Biochemist: What stands out on this target is a tryptophan exposed in a loop, a broad aromatic surface flanked by a glycine, a proline and a histidine. The target is a Nudix hydrolase domain-containing protein from Actinomycetes, and the binder is a 69-residue minibinder.
Target sequence: MAGVAEPGRWAYLAEGNAKQARKRVAADVLIRDEAGQVLLVDPTYKEHWDLPGGMAEANEPPRAAATRELREELGLTIAVGRVLVIDWDGPHGPWDDQLIFVFDGGTLTATQVQALRLTDDELSGFAFVPHAEAANRLRPDMADRLARALAAQRDGTTDHAERRHQPRK
Starting binder sequence: MLTFEEAKERKTELAEELSKEHGQPFKRILDFDKEEKVFELKLFDANSKLVIVIIFDADGNLLDREEYQ

The two are predicted to dock like this:
């Protein structure tokens, strides 16, 4: 195997690897306050709220992406826990498919809640809201995912769904 | 370039028209993609299923529309 370390062969393998299909990965977090309300963020230029989180970067584990996004969006440093939901969302419109993770962010203490800061200029606010209100503020698909994340948190499970968008004709 | 408020008005008109055509109300979500500079309007049915995606450019011109089963 001495030839495997040669510069030309390494570059050839890397080029082949770079051509493999990739999935976009989103990493969101379910965070609650001590009253059990759900933390949402309000992005600018959107009519809907979101769970805190965002897209994983190249070679970034999904949990690390979630951790980074909480710090960048809210100035929040917490240990992001287990996976509650892993969804595949099929291609639709101009968008390719993606994997969507929702992690258990646990419950913030009152002190942690008071320390939250809006540290991302693409967000206009954040709020803790009851689940029923969160469902009304979220996109319908994310509201469904939140409900499944809450059930998974309660039951000690991890949920998985695939959403296909079959075009007409 | 449309402002977000102008796009909301366009969204309302389109969503009401499509609701009549499909015989059902839609929950409607409008987003703007800053990097691609397009507006995206998504229409969901009562079961949270995505039914229609409409893309229009920053000037409000329709780029594409796709419906789902």
């Amino acid at each position: 195997m001495a030839g495997v370390a040669e510069p030309g062969r390494w570059a050839y393998l890397a080029e082949g690897n770079a051509k493999q299909a990739r999935k976009r990965v989103a990493a969101d977090v379910l965070i609650r306050d001590e009253a059990g309300q759900v933390l949402l963020v309000d992005p600018t230029y959107k009519e809907h709220w979101d769970l805190p989180g965002g897209m994983a970067e190249a070679n970034e584990p999904p949990r690390a992406a979630a951790t980074r996004e909480l710090r960048e969006e809210l100035g929040l440093t917490i240990a992001v826990g287990r996976v509650l939901v892993i969804d595949w969302d099929g291609p639709h419109g101009p968008w390719d498919d993606q994997l969507i993770f929702v992690f258990d962010g646990g419950t913030l203490t009152a002190t942690q809640v008071q320390a939250l800061r809006l540290t991302d200029d693409e967000l206009s606010g954040f709020a803790f809201v009851p689940h029923a209100e969160a469902a009304n503020r979220l996109r319908p698909d994310m509201a469904d995912r939140l409900a499944r994340a809450l059930a998974a948190q309660r039951d000690g499970t991890t949920d998985h769904a695939e959403r296909r968008h079959q075009p007409r004709k | 370039m449309l402002t977000f408020e102008e796009a909301k008005e366009r969204k309302t008109e389109l969503a009401e028209e499509l609701s009549k055509e499909h015989g059902q109300p839609f929950k409607r979500i409008l987003d703007f993609d800053k990097e691609e500079k397009v507006f995206e309007l998504k229409l969901f049915d009562a079961n949270s299923k995505l039914v229609i995606v409409i893309i229009f450019d920053a000037d409000g011109n329709l780029l594409d529309r796709e419906e789902y089963q």

Structural biologist: That tryptophan is W95, beside H92, G93 and P94. One caution covers everything here: the structures and the outcomes are all computed, and none has been measured.

Biochemist: Begin with I29F, on the binder's first strand. What does I29 touch?

Structural biologist: That can't be said, because the starting complex has no reliably modelled pose. The replacement comes out ahead in the prediction, so F29 joins the parent sequence. F29 now lies against the target's H48, R139 and P140. A larger, aromatic side chain probably covers more of that patch.

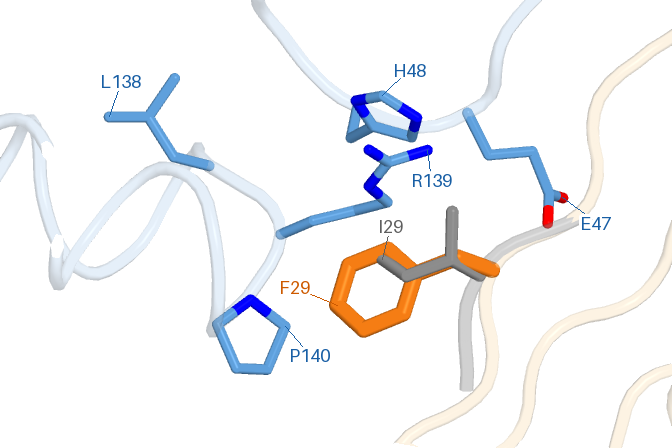
I29F in close-up, with the old side chain in gray, the new one in orange and the target's E47, H48, L138, R139 and P140 in blue. Throughout, dashed lines are the polar contacts of just the one model drawn; the text goes by what most predictions agree on, which may be fewer bonds.

Biochemist: Next is E40D, on strand 2. E40 hydrogen-bonds to the target's W95 and also rests against it. Does a shorter acid do as well?

Structural biologist: It does better: the design comes out ahead in the prediction, and D40 is kept. D40 still hydrogen-bonds to W95, while the binder's D33 and V38 now touch that ring and K42 packs against R139. K42 does lose a hydrogen bond to H92. The smaller side chain may leave neighbors more room on the tryptophan.

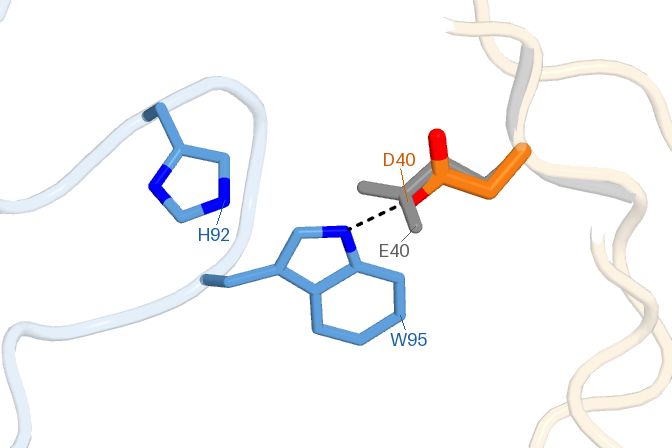
E40D beside the target's H92 and W95.

Biochemist: Now a pair, F44Y+V53Q. F44, on strand 2, covers R139 and P140; V53, on strand 3, sits on H92 and G93.

Structural biologist: This design comes out behind in the prediction, and the parent sequence stands. Y44 keeps both contacts. Q53 still touches H92 and hydrogen-bonds to the backbone of G93, but E66 loses its own bond to that backbone, and K42 and L50 lose contacts with R139 and H92. The polar glutamine perhaps replaces one bond with another at a net cost, though the pair can't be separated.

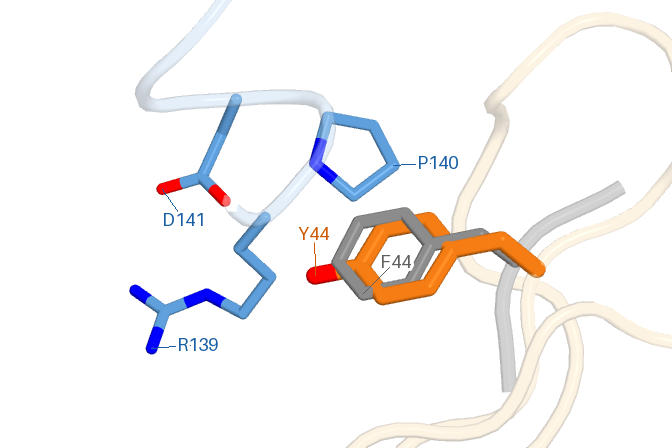
F44Y beside the target's R139, P140 and D141.

Biochemist: S48G removes a side chain in a binder loop, where S48 only grazes P140.

Structural biologist: The two come out level in the prediction, and S48 stays. G48 makes equally faint contact with P140 and R163. There was probably little side-chain contact to lose.

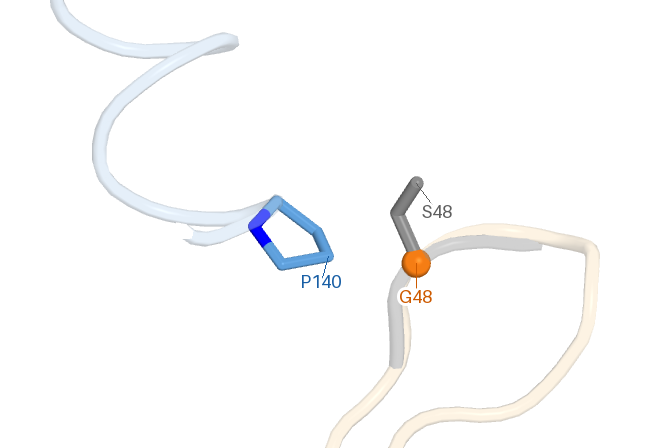
S48G beside the target's P140.

Biochemist: In the same loop, L50F. L50 nestles against two target histidines, H92 and H165.

Structural biologist: Again it draws level with the parent sequence in the prediction, so L50 remains. F50 meets the same histidines; S48 gains contact with P140 and V53 loses G93. Both side chains are large and hydrophobic, which may be why they are interchangeable here.

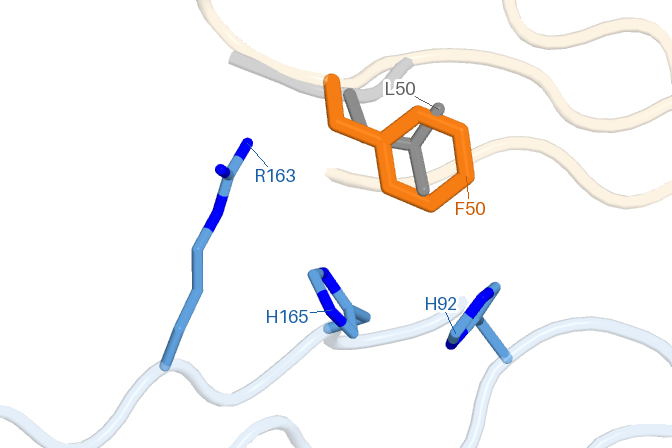
L50F beside the target's H92, R163 and H165.

Biochemist: D31H is on strand 1. D31 touches K46, hydrogen-bonds to H48 and forms a salt bridge with R139.

Structural biologist: That design comes out far behind in the prediction, and D31 is retained. No dependable pose remains, so H31 has no contacts to describe. Losing a negative charge beside K46 and R139 is the likely problem.

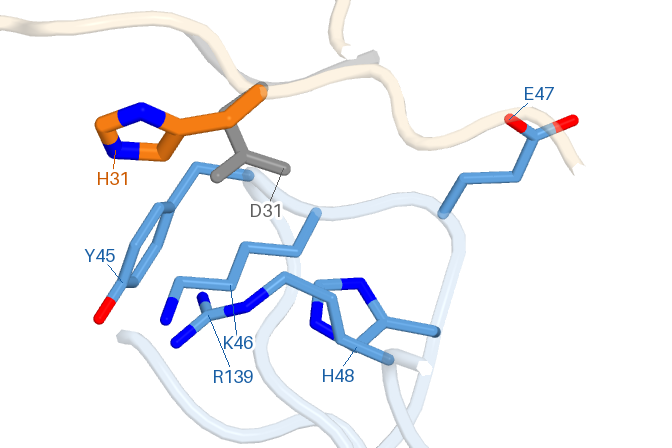
D31H beside the target's Y45, K46, E47, H48 and R139.

Biochemist: Back to the loop for L50V, which stays hydrophobic but is smaller. L50 still touches H92 and H165.

Structural biologist: Far behind in the prediction, so L50 stays. V50 reaches H165 but not H92, and E66 loses its hydrogen bond to the backbone of G93. D40 and S48 gain contacts with W95 and P140, without making up the difference. Valine is probably too small to span both histidines.

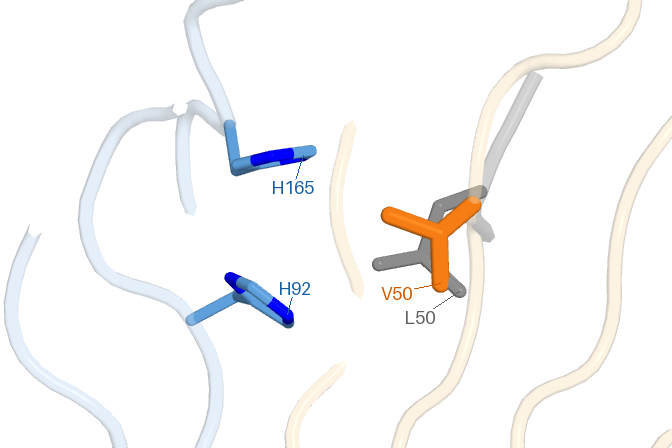
L50V beside the target's H92 and H165.

Biochemist: Consider K8V+K42F. K8, on helix 1, lies against E47. K42, on strand 2, packs on R139 despite their like charges.

Structural biologist: The pair comes out far behind in the prediction and is dropped. V8 hardly meets E47. F42 touches W95 and R139, but D33 and V38 leave W95, and D31 loses its salt bridge with R139. Losing a positive charge near E47 may contribute, but neither replacement is tested alone.

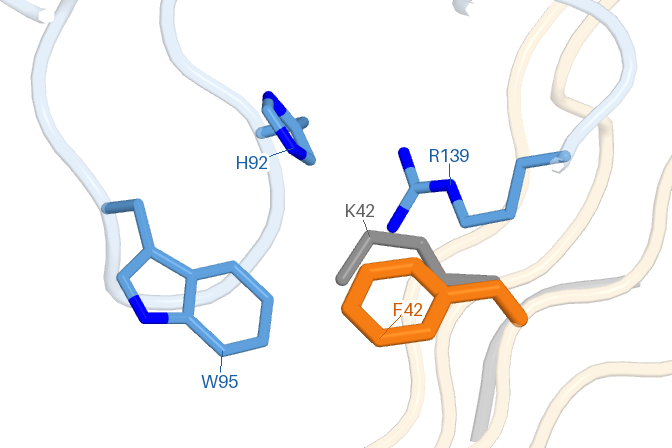
K42F beside the target's H92, W95 and R139.

Biochemist: S19N+R28K looks milder. S19, on helix 1, has no lasting target contact, and R28, on strand 1, only brushes E47.

Structural biologist: It is level with the parent sequence in the prediction, which goes on unchanged. N19 still touches nothing, and K28 brushes E47 just as R28 did. S48 gains contact with P140. Position 28 keeps its positive charge, in keeping with so small an effect.

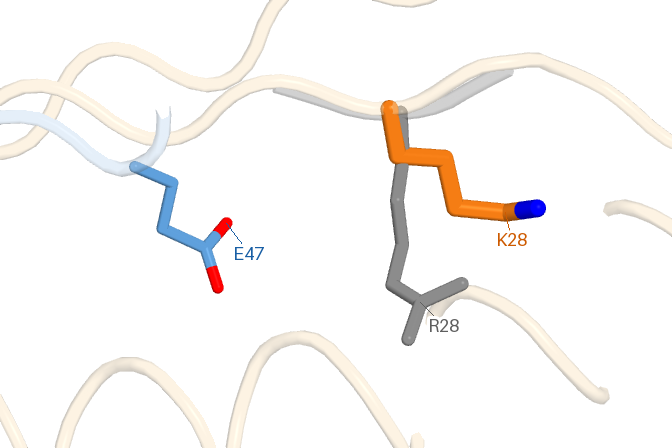
R28K beside the target's E47.

Biochemist: D31E+D64V revisits the acid that meets K46, H48 and R139. D64, on strand 4, has no steady contact.

Structural biologist: This one comes out ahead in the prediction, and both replacements enter the parent sequence. E31 keeps K46 and the salt bridge with R139 but loses the hydrogen bond to H48. V64 now sits on P94. Elsewhere, V53 loses G93 and E67 loses a salt bridge with R168. A hydrophobic side chain against proline is a plausible gain, though the pair doesn't show which replacement matters.

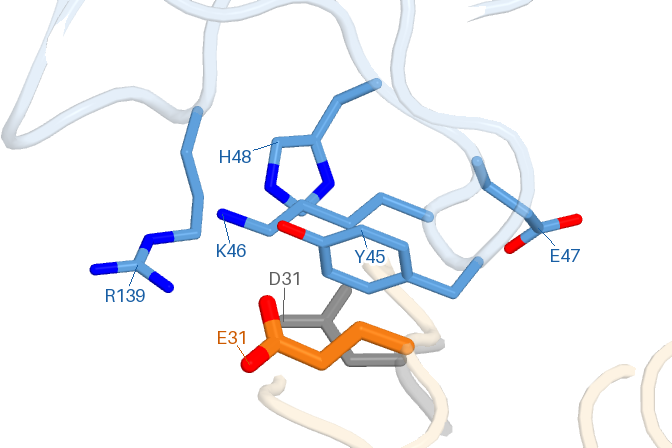
D31E beside the target's Y45, K46, E47, H48 and R139.

Biochemist: F32V+E36I, then. F32, on strand 1, pairs with Y45 through the backbones, and E36, in a loop, lies on W95.

Structural biologist: It comes out behind in the prediction, so F32 and E36 remain. V32 keeps the backbone pairing and I36 still covers W95. The only listed loss is F4's contact with E47, too little to explain the result.

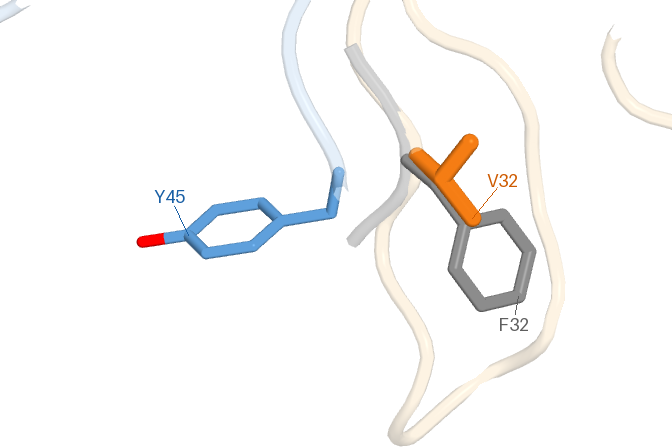
F32V beside the target's Y45.

Biochemist: D40E+Q69D restores the longer acid at W95, where D40 hydrogen-bonds. Near the binder's end, Q69 pairs with Q166 through the backbones, and its side chain hydrogen-bonds to Q166 and packs on Q166 and R168.

Structural biologist: Behind in the prediction, and neither is adopted. E40 bonds to W95 and packs on it, but D33 leaves that ring. K42 gains a hydrogen bond to H92. D69 keeps the backbone pairing and forms a salt bridge with R168, yet gives up the side-chain contacts with Q166. The new charge pair may not repay those losses, but the two effects are mixed.

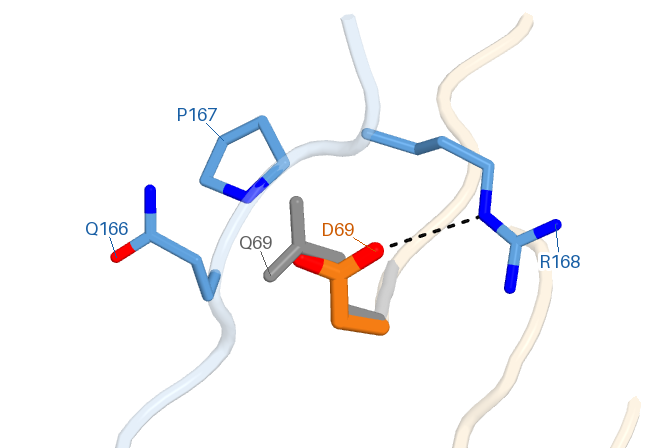
Q69D beside the target's Q166, P167 and R168.

Biochemist: I55V trims a strand 3 side chain that spans P94 and W95.

Structural biologist: Level in the prediction; I55 stays. V55 keeps P94 but loses W95, while D40 gains contact with that ring. That exchange may be why the smaller side chain costs so little.

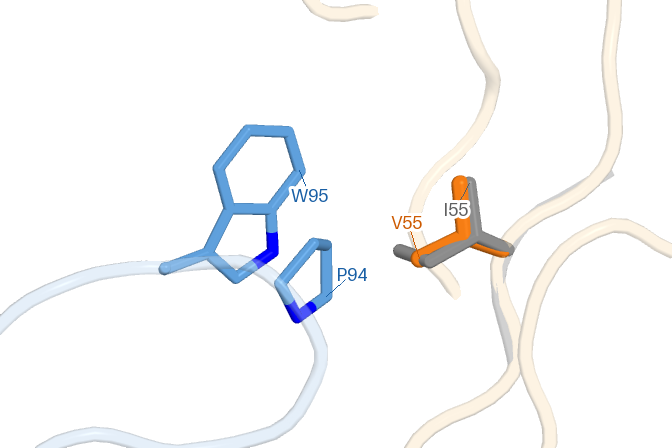
I55V beside the target's P94 and W95.

Biochemist: And K37Q, on strand 2, where K37 has no steady target contact?

Structural biologist: No real difference in the prediction, so K37 is kept. Q37 touches nothing either, although E67 gains a salt bridge with R168. A position this far from the target probably has little direct influence.

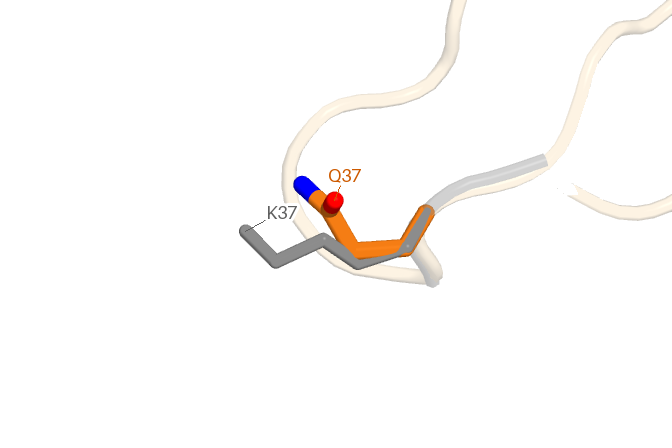
K37Q, with no target residue close enough to be drawn.

Biochemist: E36N+L50F combines two loop positions: E36 against W95, and L50 against H92 and H165.

Structural biologist: The pair comes out ahead in the prediction, and both replacements are carried forward. N36 and F50 keep the contacts of the residues they replace, and D33 loses W95. The contacts don't explain the gain. L50F alone was level in an earlier parent sequence, but N36 is never tested alone.

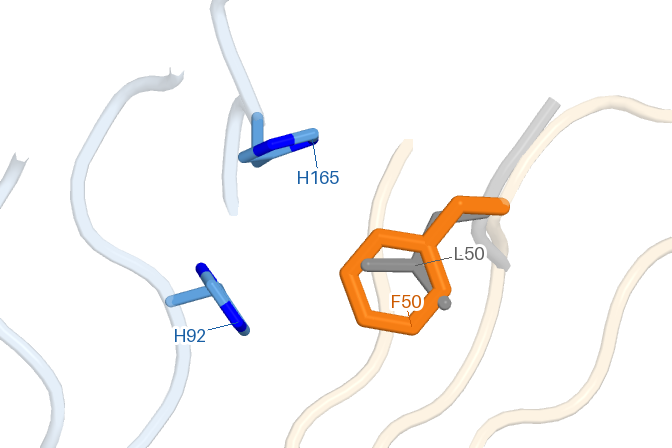
L50F beside the target's H92 and H165.

Biochemist: E31W+K42E changes the charges around R139. E31 touches K46 and forms a salt bridge with R139; K42 packs on H92 and R139.

Structural biologist: Far behind in the prediction, so E31 and K42 stay. E42 takes over the salt bridge with R139 and hydrogen-bonds to H92, while W31 touches only K46. L30 loses a backbone hydrogen bond to E47, and N36 loses W95. Moving the acid from 31 to 42 apparently doesn't compensate, though the pair hides each share.

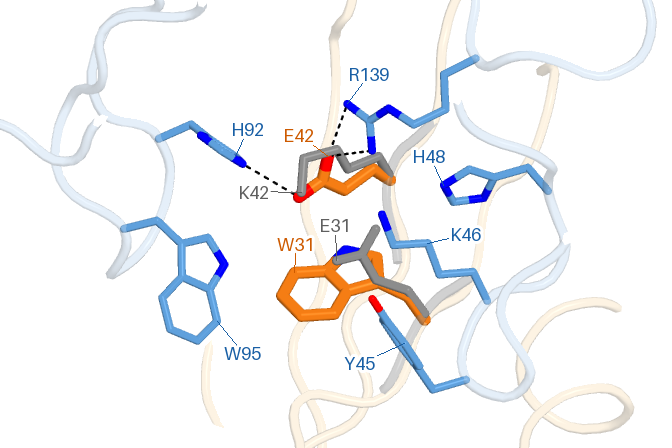
E31W and K42E beside the target's Y45, K46, H48, H92, W95 and R139.

Biochemist: V38T+V64I: V38, on strand 2, covers W95, and V64 sits on P94.

Structural biologist: This design also comes out far behind in the prediction, and both valines stay. T38 has no steady contact, while I64 remains on P94. N36 leaves W95, and D40 swaps its hydrogen bond there for packing; K42 gains a hydrogen bond to H92. A more polar residue at 38 probably suits the tryptophan less, but the pair leaves that unproven.

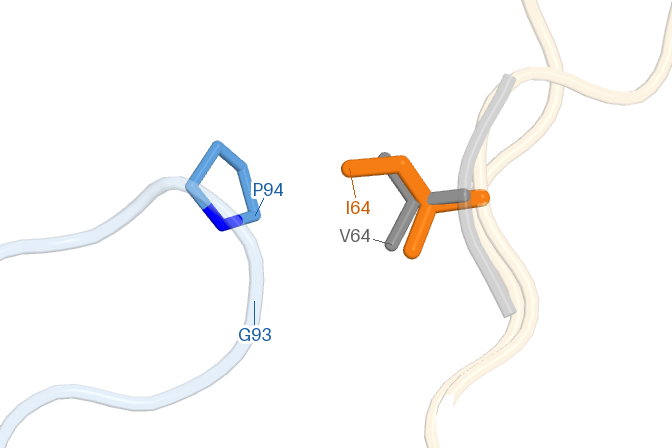
V64I beside the target's G93 and P94.

Biochemist: K8H+K34L changes two lysines. K8 packs on E47; K34, in a loop, packs on E122 and forms a salt bridge with it.

Structural biologist: It comes out behind in the prediction, and both lysines are retained. H8 still packs on E47 and adds a hydrogen bond. L34 touches Y45 and E122 but can't keep the salt bridge, a likely cost that the pairing leaves unconfirmed.

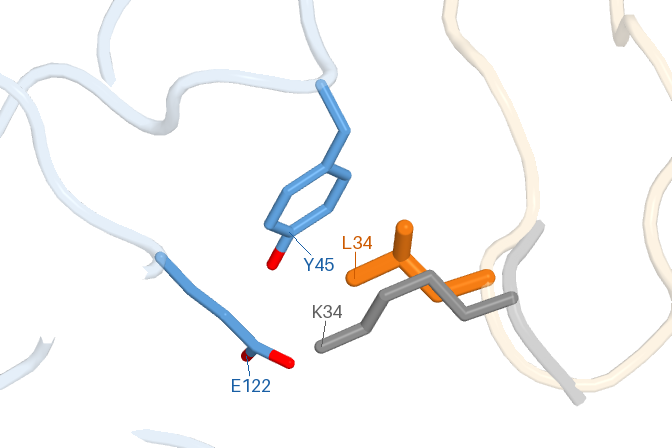
K34L beside the target's Y45 and E122.

Biochemist: Which design is the overall best, then?

Structural biologist: The parent sequence carrying I29F, E40D, D31E, D64V, E36N and L50F. It comes out far ahead of the starting design in the prediction, with a confidently modelled interface.
Best binder sequence: MLTFEEAKERKTELAEELSKEHGQPFKRFLEFDKENKVFDLKLFDANSKFVIVIIFDADGNLLVREEYQ

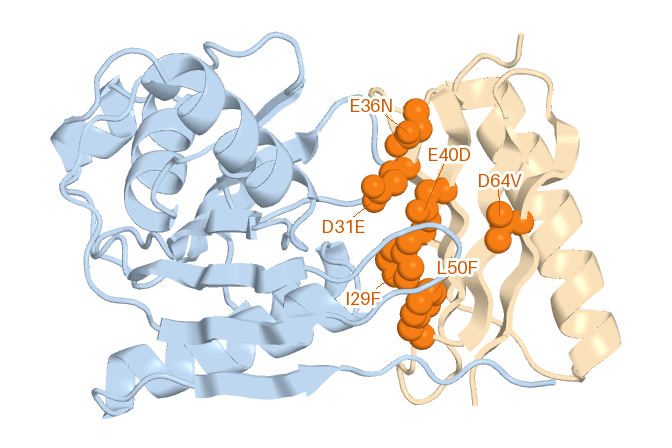
The whole complex, with the target in pale blue, the binder in pale orange and the side chains that differ from the start as orange spheres.

Biochemist: What does this target want from a binder?

Structural biologist: Around W95, the predictions favor a short acid at 40 that hydrogen-bonds to the ring, with hydrophobic V38 and I55 alongside. V64 adds contact with P94. Position 50 needs a large hydrophobic side chain for H92 and H165: leucine and phenylalanine serve, valine falls short.

On the other side, F29 covers H48, R139 and P140, and an acid at 31 answers K46 and R139. Histidine there fares badly, and tryptophan does too, though only in a pair. Lysines suit the target's acids: K8 and K11 at E47, K34 at E122. At the binder's end, Q69 holds Q166 and R168.

So avoid removing the acid at 31 or shrinking position 50. Be wary of changing K8, K34, V38, K42 or Q69, since each was replaced only in pairs that fell behind. Positions 37 and 48 look tolerant, and so does 55 when isoleucine becomes valine.